# Antibody mutations at a surface of an Omphalotaceae DRBM protein

The binder, an antibody Fv, covers a surface where helices meet strands and loops on a DRBM domain-containing protein from Omphalotaceae. The patch mixes aliphatic and charged side chains. All structures and binding changes described here are computed predictions, not experimental observations.

Target sequence: MNPILPSPLISTISLSMDEFVHALNNLAQSRHLTVYYSDTHTGTQHAGVWLSIVYINGVEHGRGTGTSRKDAHAAAAKEALRVLELV

Starting Fv: VH: QVQLKQSGPGLVQPSQSLSITCTVSGFSLTDDLFHWVRQSPGKGLEWLGVINYKGRKSYNTPFTSRLSINKDNSKSQVFFKMNSLQSNDTAIYYCARQKSIVDLYIDYWGQGTLVTVSA VL: DILLTQSPVILSVSPGERVSFSCRASQSVYKKLHWYQQRTNGSPRLLIKYATQSADGIPSRFSGSGSGTDFTLSINSVESEDIADYYCQQSNSLPWTFGAGTKLELK

Predicted structure:
């Protein structure tokens, strides 16, 4: 039976799409950061794409796309967490 | 005023280790990140690694086997150690500050430490 | 690793002229591109952060533009104290990487 080390478990936890936005919000709250998403939709209702760009303290840190605004938000948050070396 | 002061220049024999201490004043180490960058005629400015505000380290791939970055918040010091130096490791070594996890740039540099690896 | 290509290698200008420094990234770094000045025997000094934002205490004659892969640093009226090497640096991905630099000299 392998002991579970806190550090490897934390670094390998797979986050769901909702969890990326939550993780970024928690970081922002704990460090008093401003987080803002810019959302743009292009195309038709059936073939459209959402683009989200997340800004932290006014600077772009990630962007993502999805078929829904929620999915685009999560993709942008995931990219920001990667750039900050938190996932 | 923010200052990063590095221990003085070094003459290192081949295969020996290099140690540099960066002493930080004018701010707290608990929120800042510290990078090490070297500058040489052959490769210019080269990023070596970083220690983040929680003590997590990331090293540039060629250096992972011989580089160690540490810090001591109580002494306001950041430590750089590199083993197995060769002549192509001759460079000016800098410590450099990133003021927070979300400010992805270096706002202050140490004065540099010239390291010469003798033949 | 993201390669940053600076051009030209040397810029020779007269005082008061406008000068521009080019930096091109091998892939998009969005706006995570920063500019540093290094005078002879000095350490690098931050000029422009996030492609366009002036660092604290930097004269207004320095400006930056660009995003994605193409970036420009400009000095709208060169002064003798601006004689230095200029480097771009990206922070979109580890390892952080630097351009090879552009040397600014007087004619």

Numbering is sequential along each chain. Each design is built on, and compared with, the best so far, called the incumbent.

## 1. Heavy L104->T

Heavy L104, in CDR-H3, packs against target H61. With threonine there, predicted binding is greatly reduced, and no reliable pose emerges. The shorter, more polar side chain probably cannot supply leucine's nonpolar contact.

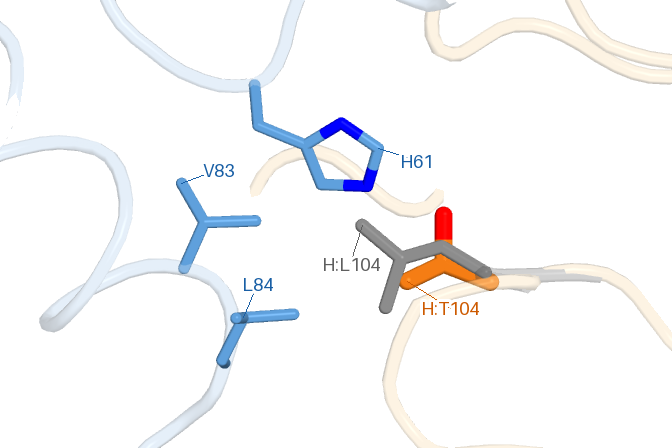
Heavy L104->T laid onto the starting pose near target H61, V83 and L84, with the old side chain gray, the new one orange and target residues blue. Dashes in these pictures mark polar contacts in a single prediction; the text follows the consensus of the predictions, so the two can differ.

## 2. Heavy I101->V + light K32->F + light Q53->N + light L94->N

Heavy I101 rests on target R31 and L84. Light K32 meets target H61 and V83, light Q53 grazes target V59, and light L94 lies against target E85. The design scores far below the incumbent. Its placement is uncertain; trimming nonpolar side chains may cost packing, but no single mutation can be blamed.

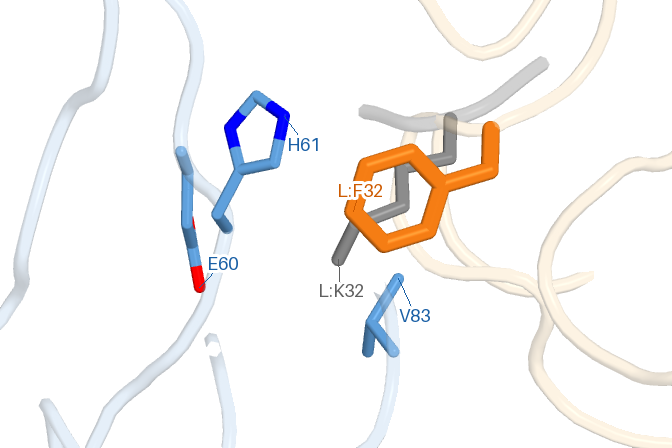
Light K32->F with target E60, H61 and V83.

## 3. Heavy D31->E + heavy Y53->V + heavy L104->W + light Y30->F

Heavy D31 forms a salt bridge with target R31, which heavy Y53 brushes. Heavy L104 contacts target H61, and light Y30 lies on target E60 and R63. Predicted binding is sharply reduced, leaving no dependable pose. Tryptophan may be too bulky for heavy 104, though the other mutations could contribute.

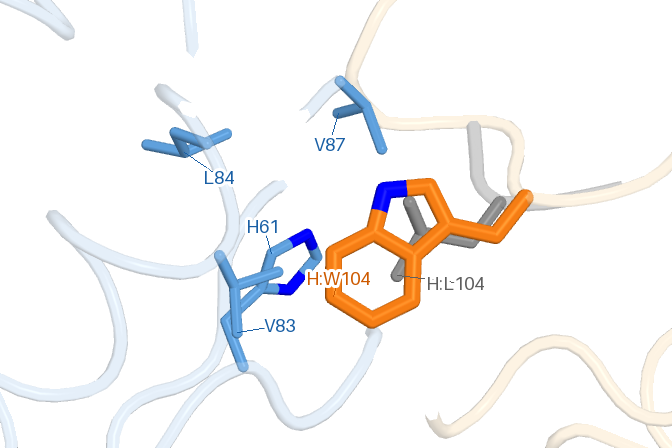
Heavy L104->W with target H61, V83, L84 and V87.

## 4. Heavy D31->T + heavy L104->A + light Y30->F + light Y50->F

Heavy D31, heavy L104 and light Y30 start with the contacts just described, and light Y50 packs on target V59. This combination falls far below the incumbent and cannot be placed with confidence. Removing a charge and most of the leucine side chain are both plausible costs.

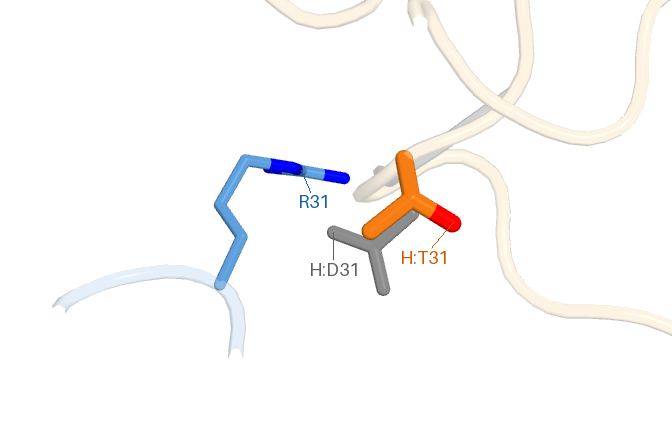
Heavy D31->T laid onto the starting pose beside target R31.

## 5. Heavy S100->V + light K32->H

Heavy S100 has no stable target contact, while light K32, in CDR-L1, leans on target H61 and V83. Predicted binding is improved, and this design becomes the incumbent.

Light H32 keeps the H61 contact and hydrogen-bonds to the backbone of target E60. Heavy V100 makes no steady contact, and heavy I101 loses target R31. A compact ring that can bond to an exposed strand may suit light 32, although an indirect effect of the valine cannot be excluded.

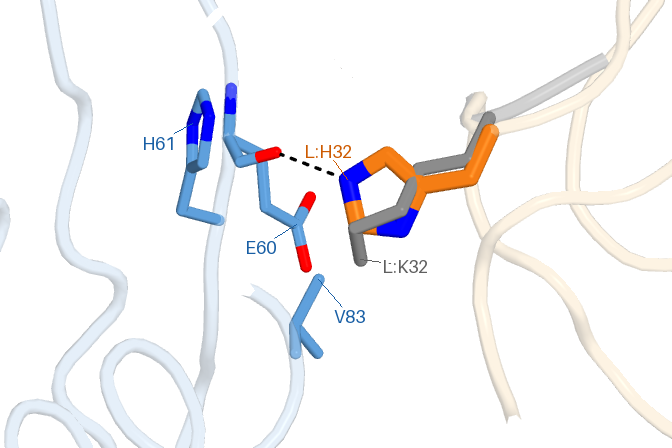
Light K32->H with target E60, H61 and V83.

## 6. Light Y30->R

The light Y30 ring lies across target E60 and R63. Arginine scores below the incumbent. It forms salt bridges with target E60 and E79, but gives up the R63 packing and approaches the positive target R82. Repulsion and lost ring packing may outweigh the new ion pairs.

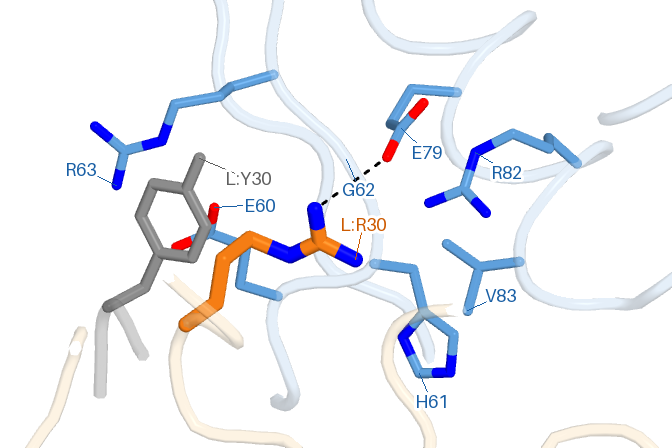
Light Y30->R with target E60, H61, G62, R63, E79, R82 and V83.

## 7. Heavy I101->F

In the incumbent, heavy I101 of CDR-H3 touches target L84 and L86. Phenylalanine improves predicted binding and is carried forward. The ring packs on target L27, R31 and L84, spanning both helices. Its larger nonpolar face probably covers the leucines and the aliphatic stem of the arginine more fully.

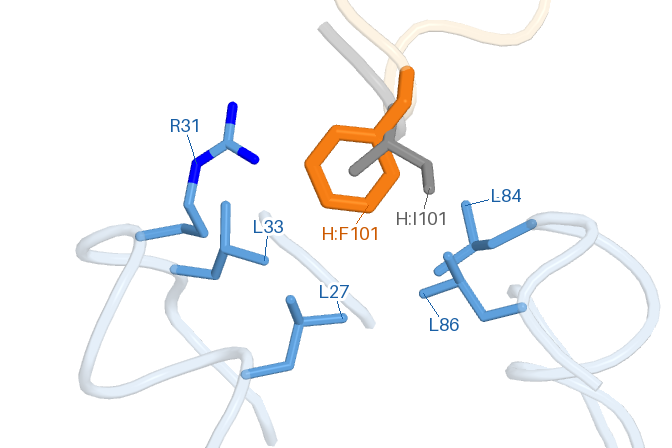
Heavy I101->F with target L27, R31, L33, L84 and L86.

## 8. Heavy F101->E + heavy V102->T

Heavy F101 sits on target L27, R31 and L84. Heavy V102 packs on target L33 and L84 and makes a backbone hydrogen bond to target H61. Predicted binding is greatly reduced, and the pose becomes unreliable. Both replacements add polarity against leucines, and burying a carboxylate is likely to be costly even near R31.

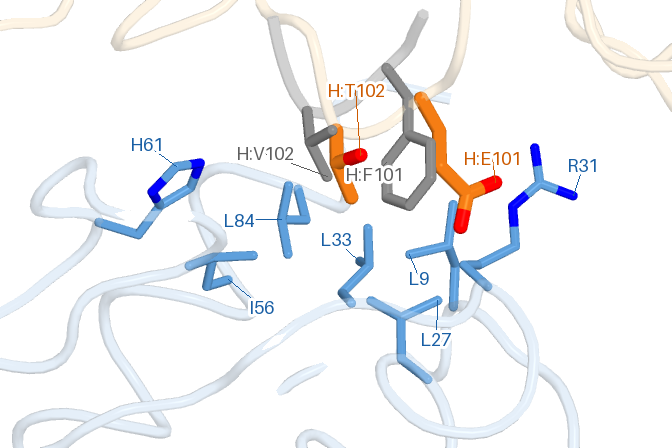
Heavy F101->E + heavy V102->T with target L9, L27, R31, L33, I56, H61 and L84.

## 9. Light Y30->R

This mutation is now made alongside heavy F101, with light Y30 still resting on target E60 and R63. Again, predicted binding is reduced. The arginine packs on target E60 and pairs with E79 but remains close to R82, while light H32 loses its contacts with target E60 and H61. The salt bridge apparently does not repay these costs.

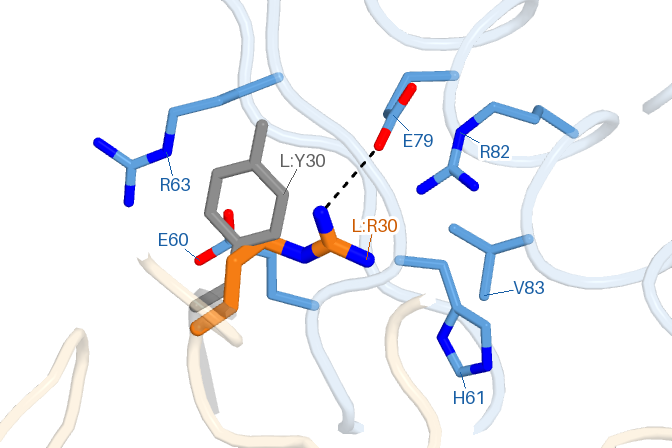
Light Y30->R with target E60, H61, R63, E79, R82 and V83.

## 10. Heavy D32->S + light Y30->R + light A55->V + light N92->F

Heavy D32 and light A55 make no lasting target contact. Light Y30 covers target E60 and R63, and light N92, in CDR-L3, makes a backbone hydrogen bond to target R82. The design scores above the incumbent and replaces it, with all four mutations retained.

Light F92 keeps that bond and adds packing on target E79, R82 and V83. Light R30 pairs with target E79 and packs on R63, despite their like charges. Heavy S32 and light V55 have no steady contacts. Elsewhere, heavy Y53 gains a hydrogen bond to target R31, and heavy L104 takes over target L84 from heavy V102. Since light R30 alone reduces predicted binding, the new ring against the helix is a plausible source of the gain, but it is not tested separately.

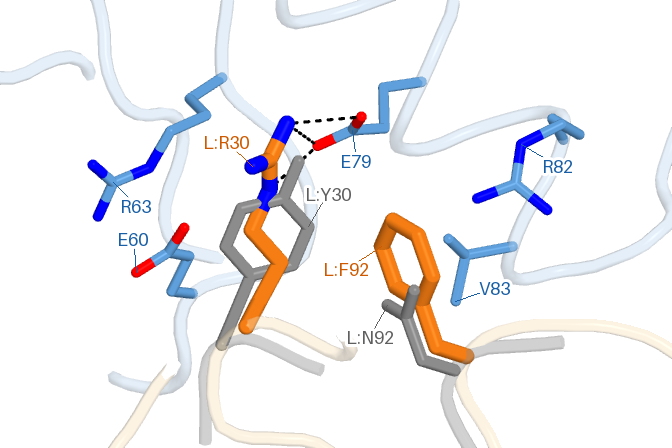
Light Y30->R + light N92->F with target E60, R63, E79, R82 and V83.

## 11. Heavy S58->A

Heavy S58, in CDR-H2, has no consistent contact with the target. Predicted binding is essentially unchanged, so the incumbent stands. The pose shifts, and the alanine just reaches target L86. Heavy V50 and N52 also engage L86, and heavy F101 gains target L33, while light F92 loses its packing on target R82. These changes may roughly cancel.

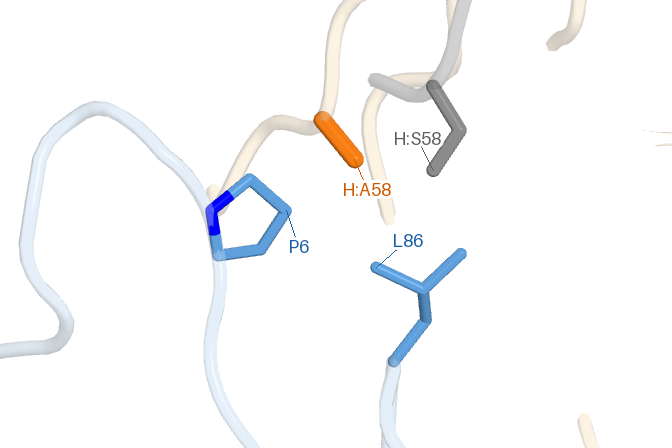
Heavy S58->A with target P6 and L86.

## 12. Heavy F101->E + heavy V102->T + light R30->Y + light F92->S

Heavy F101 covers target L27, R31 and L84, and heavy V102 meets target L33 and H61. Light R30 contacts target R63 and E79, and light F92 lies along target E79, R82 and V83. The result scores far below the incumbent, without a credible pose. The heavy pair is already damaging in design 8, so little can be inferred about the light mutations.

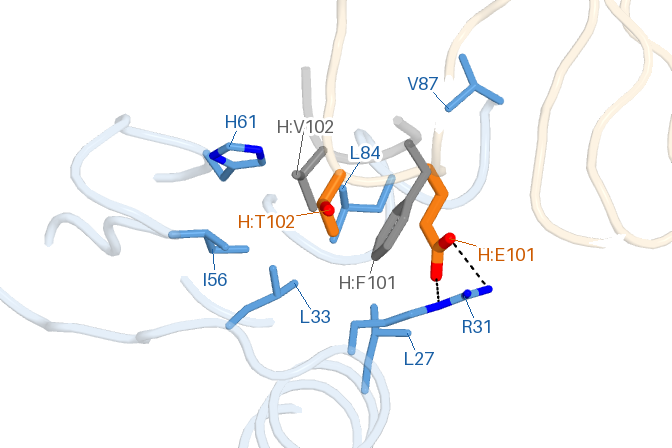
Heavy F101->E + heavy V102->T with target L27, R31, L33, I56, H61, L84 and V87.

## 13. Heavy K57->I + heavy V102->T

Heavy K57 has no steady target partner; heavy V102 packs on target L33 and bonds through its backbone to target H61. The pair leaves predicted binding about unchanged and is not retained.

Heavy I57 makes no stable contact. Heavy T102, similar in shape to valine, keeps L33 but loses the H61 bond. The heavy Y53 bond to target R31 also disappears, as does packing by heavy L104 on target L84 and light F92 on target R82. The contacts do not explain the even score, but this tolerance suggests that glutamate is the larger problem in design 8.

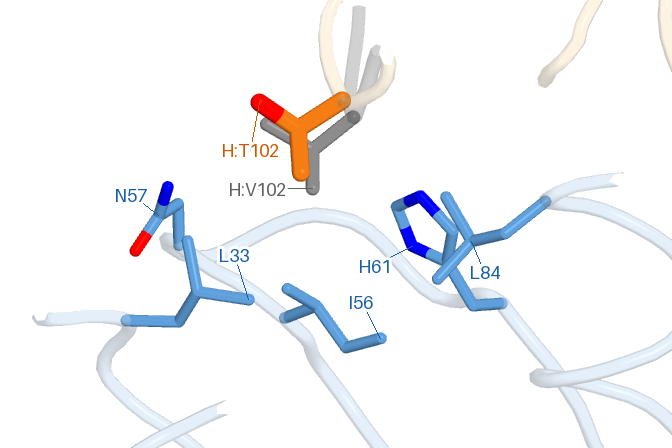
Heavy V102->T with target L33, I56, N57, H61 and L84.

## 14. Heavy F101->L + light R30->S + light H32->K + light F92->S

Heavy F101 and light F92 pack on the target helices, light R30 pairs with target E79, and light H32 bonds to the target E60 backbone. Here predicted binding is strongly reduced.

Heavy L101 keeps target L27 and L84 but misses R31, which also loses its bond from heavy Y53. Light S30 only grazes target E60, light K32 returns to target H61 and V83, and light S92 retains just the backbone bond to target R82. Heavy V102 gains target I56, but the combined losses probably dominate.

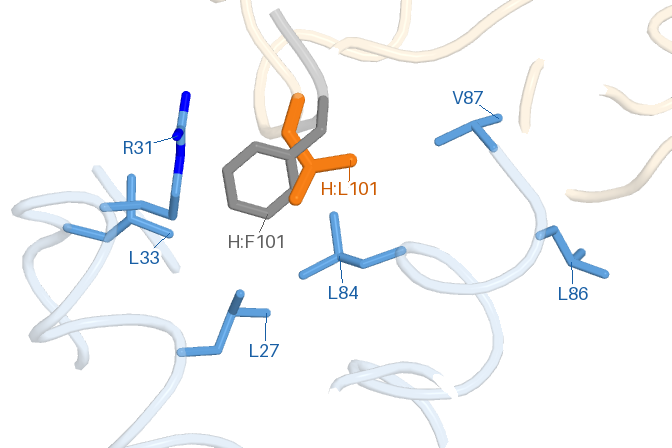
Heavy F101->L with target L27, R31, L33, L84, L86 and V87.

## 15. Heavy Y53->D + heavy R56->H + heavy L104->N + light F92->A

Heavy Y53 packs on and hydrogen-bonds to target R31, and heavy R56 skims target E85. Heavy L104 rests on target V83 and L84, and light F92 on target E79, R82 and V83. The design scores far below the incumbent.

In a shifted pose, heavy D53 forms a salt bridge with target R31, although the positive heavy K54 also draws near. Heavy H56 meets target P8, and light L94 moves from target E85 to L86. Heavy N104 and light A92 make only glancing contacts around target V83, suggesting that an ion pair cannot replace the lost nonpolar packing.

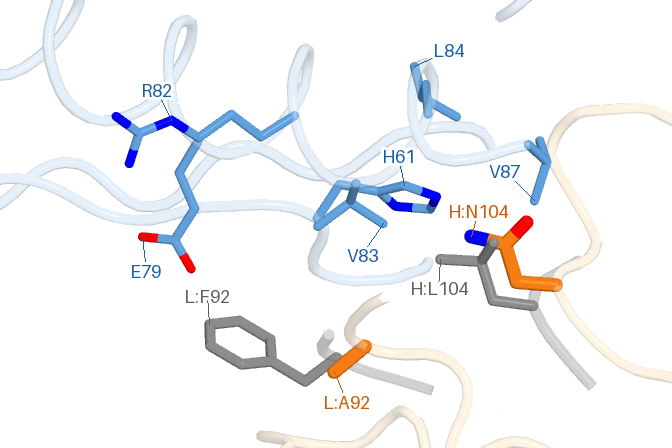
Heavy L104->N + light F92->A with target H61, E79, R82, V83, L84 and V87.

## The final design and the target's preferences

Design 10 is the best overall, carrying heavy D32->S + S100->V + I101->F and light Y30->R + K32->H + A55->V + N92->F. Its predicted binding is greatly improved over the start, and its modelled interface is moderately confident.

Final Fv: VH: QVQLKQSGPGLVQPSQSLSITCTVSGFSLTDSLFHWVRQSPGKGLEWLGVINYKGRKSYNTPFTSRLSINKDNSKSQVFFKMNSLQSNDTAIYYCARQKVFVDLYIDYWGQGTLVTVSA VL: DILLTQSPVILSVSPGERVSFSCRASQSVRKHLHWYQQRTNGSPRLLIKYATQSVDGIPSRFSGSGSGTDFTLSINSVESEDIADYYCQQSFSLPWTFGAGTKLELK

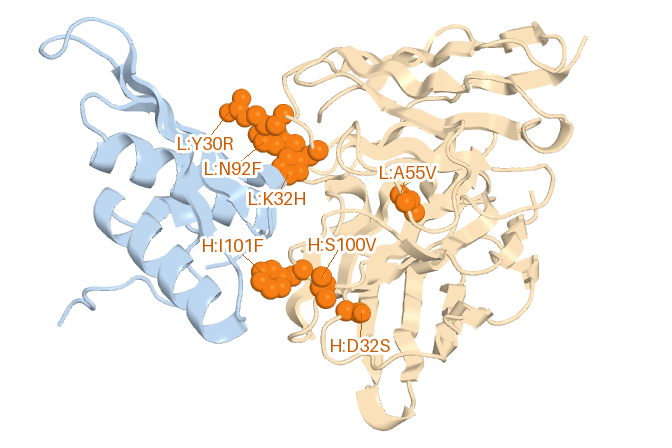
The final complex, with the target pale blue, the binder pale orange and side chains that differ from the start as orange spheres.

The predictions favor nonpolar coverage of the target helices. The best evidence supports an aromatic ring at heavy 101, over target L27, R31 and L84, and leucine at heavy 104, against target V83 and L84. Phenylalanine at light 92, along target E79, R82 and V83, and histidine at light 32, bonding to the target E60 backbone, are favored only as parts of combinations. Heavy 102 accommodates a small branched side chain against target L33. Heavy Y53, light Y50 and light L94 complete the interface at target R31, V59 and E85, respectively.

The predictions disfavor a charge at heavy 101, a small or polar residue at heavy 104, and combinations that remove the rings. They also caution against adding salt bridges at the expense of packing: arginine at light 30 reaches target E79, but among target R63 and R82 it is unfavorable as a lone mutation.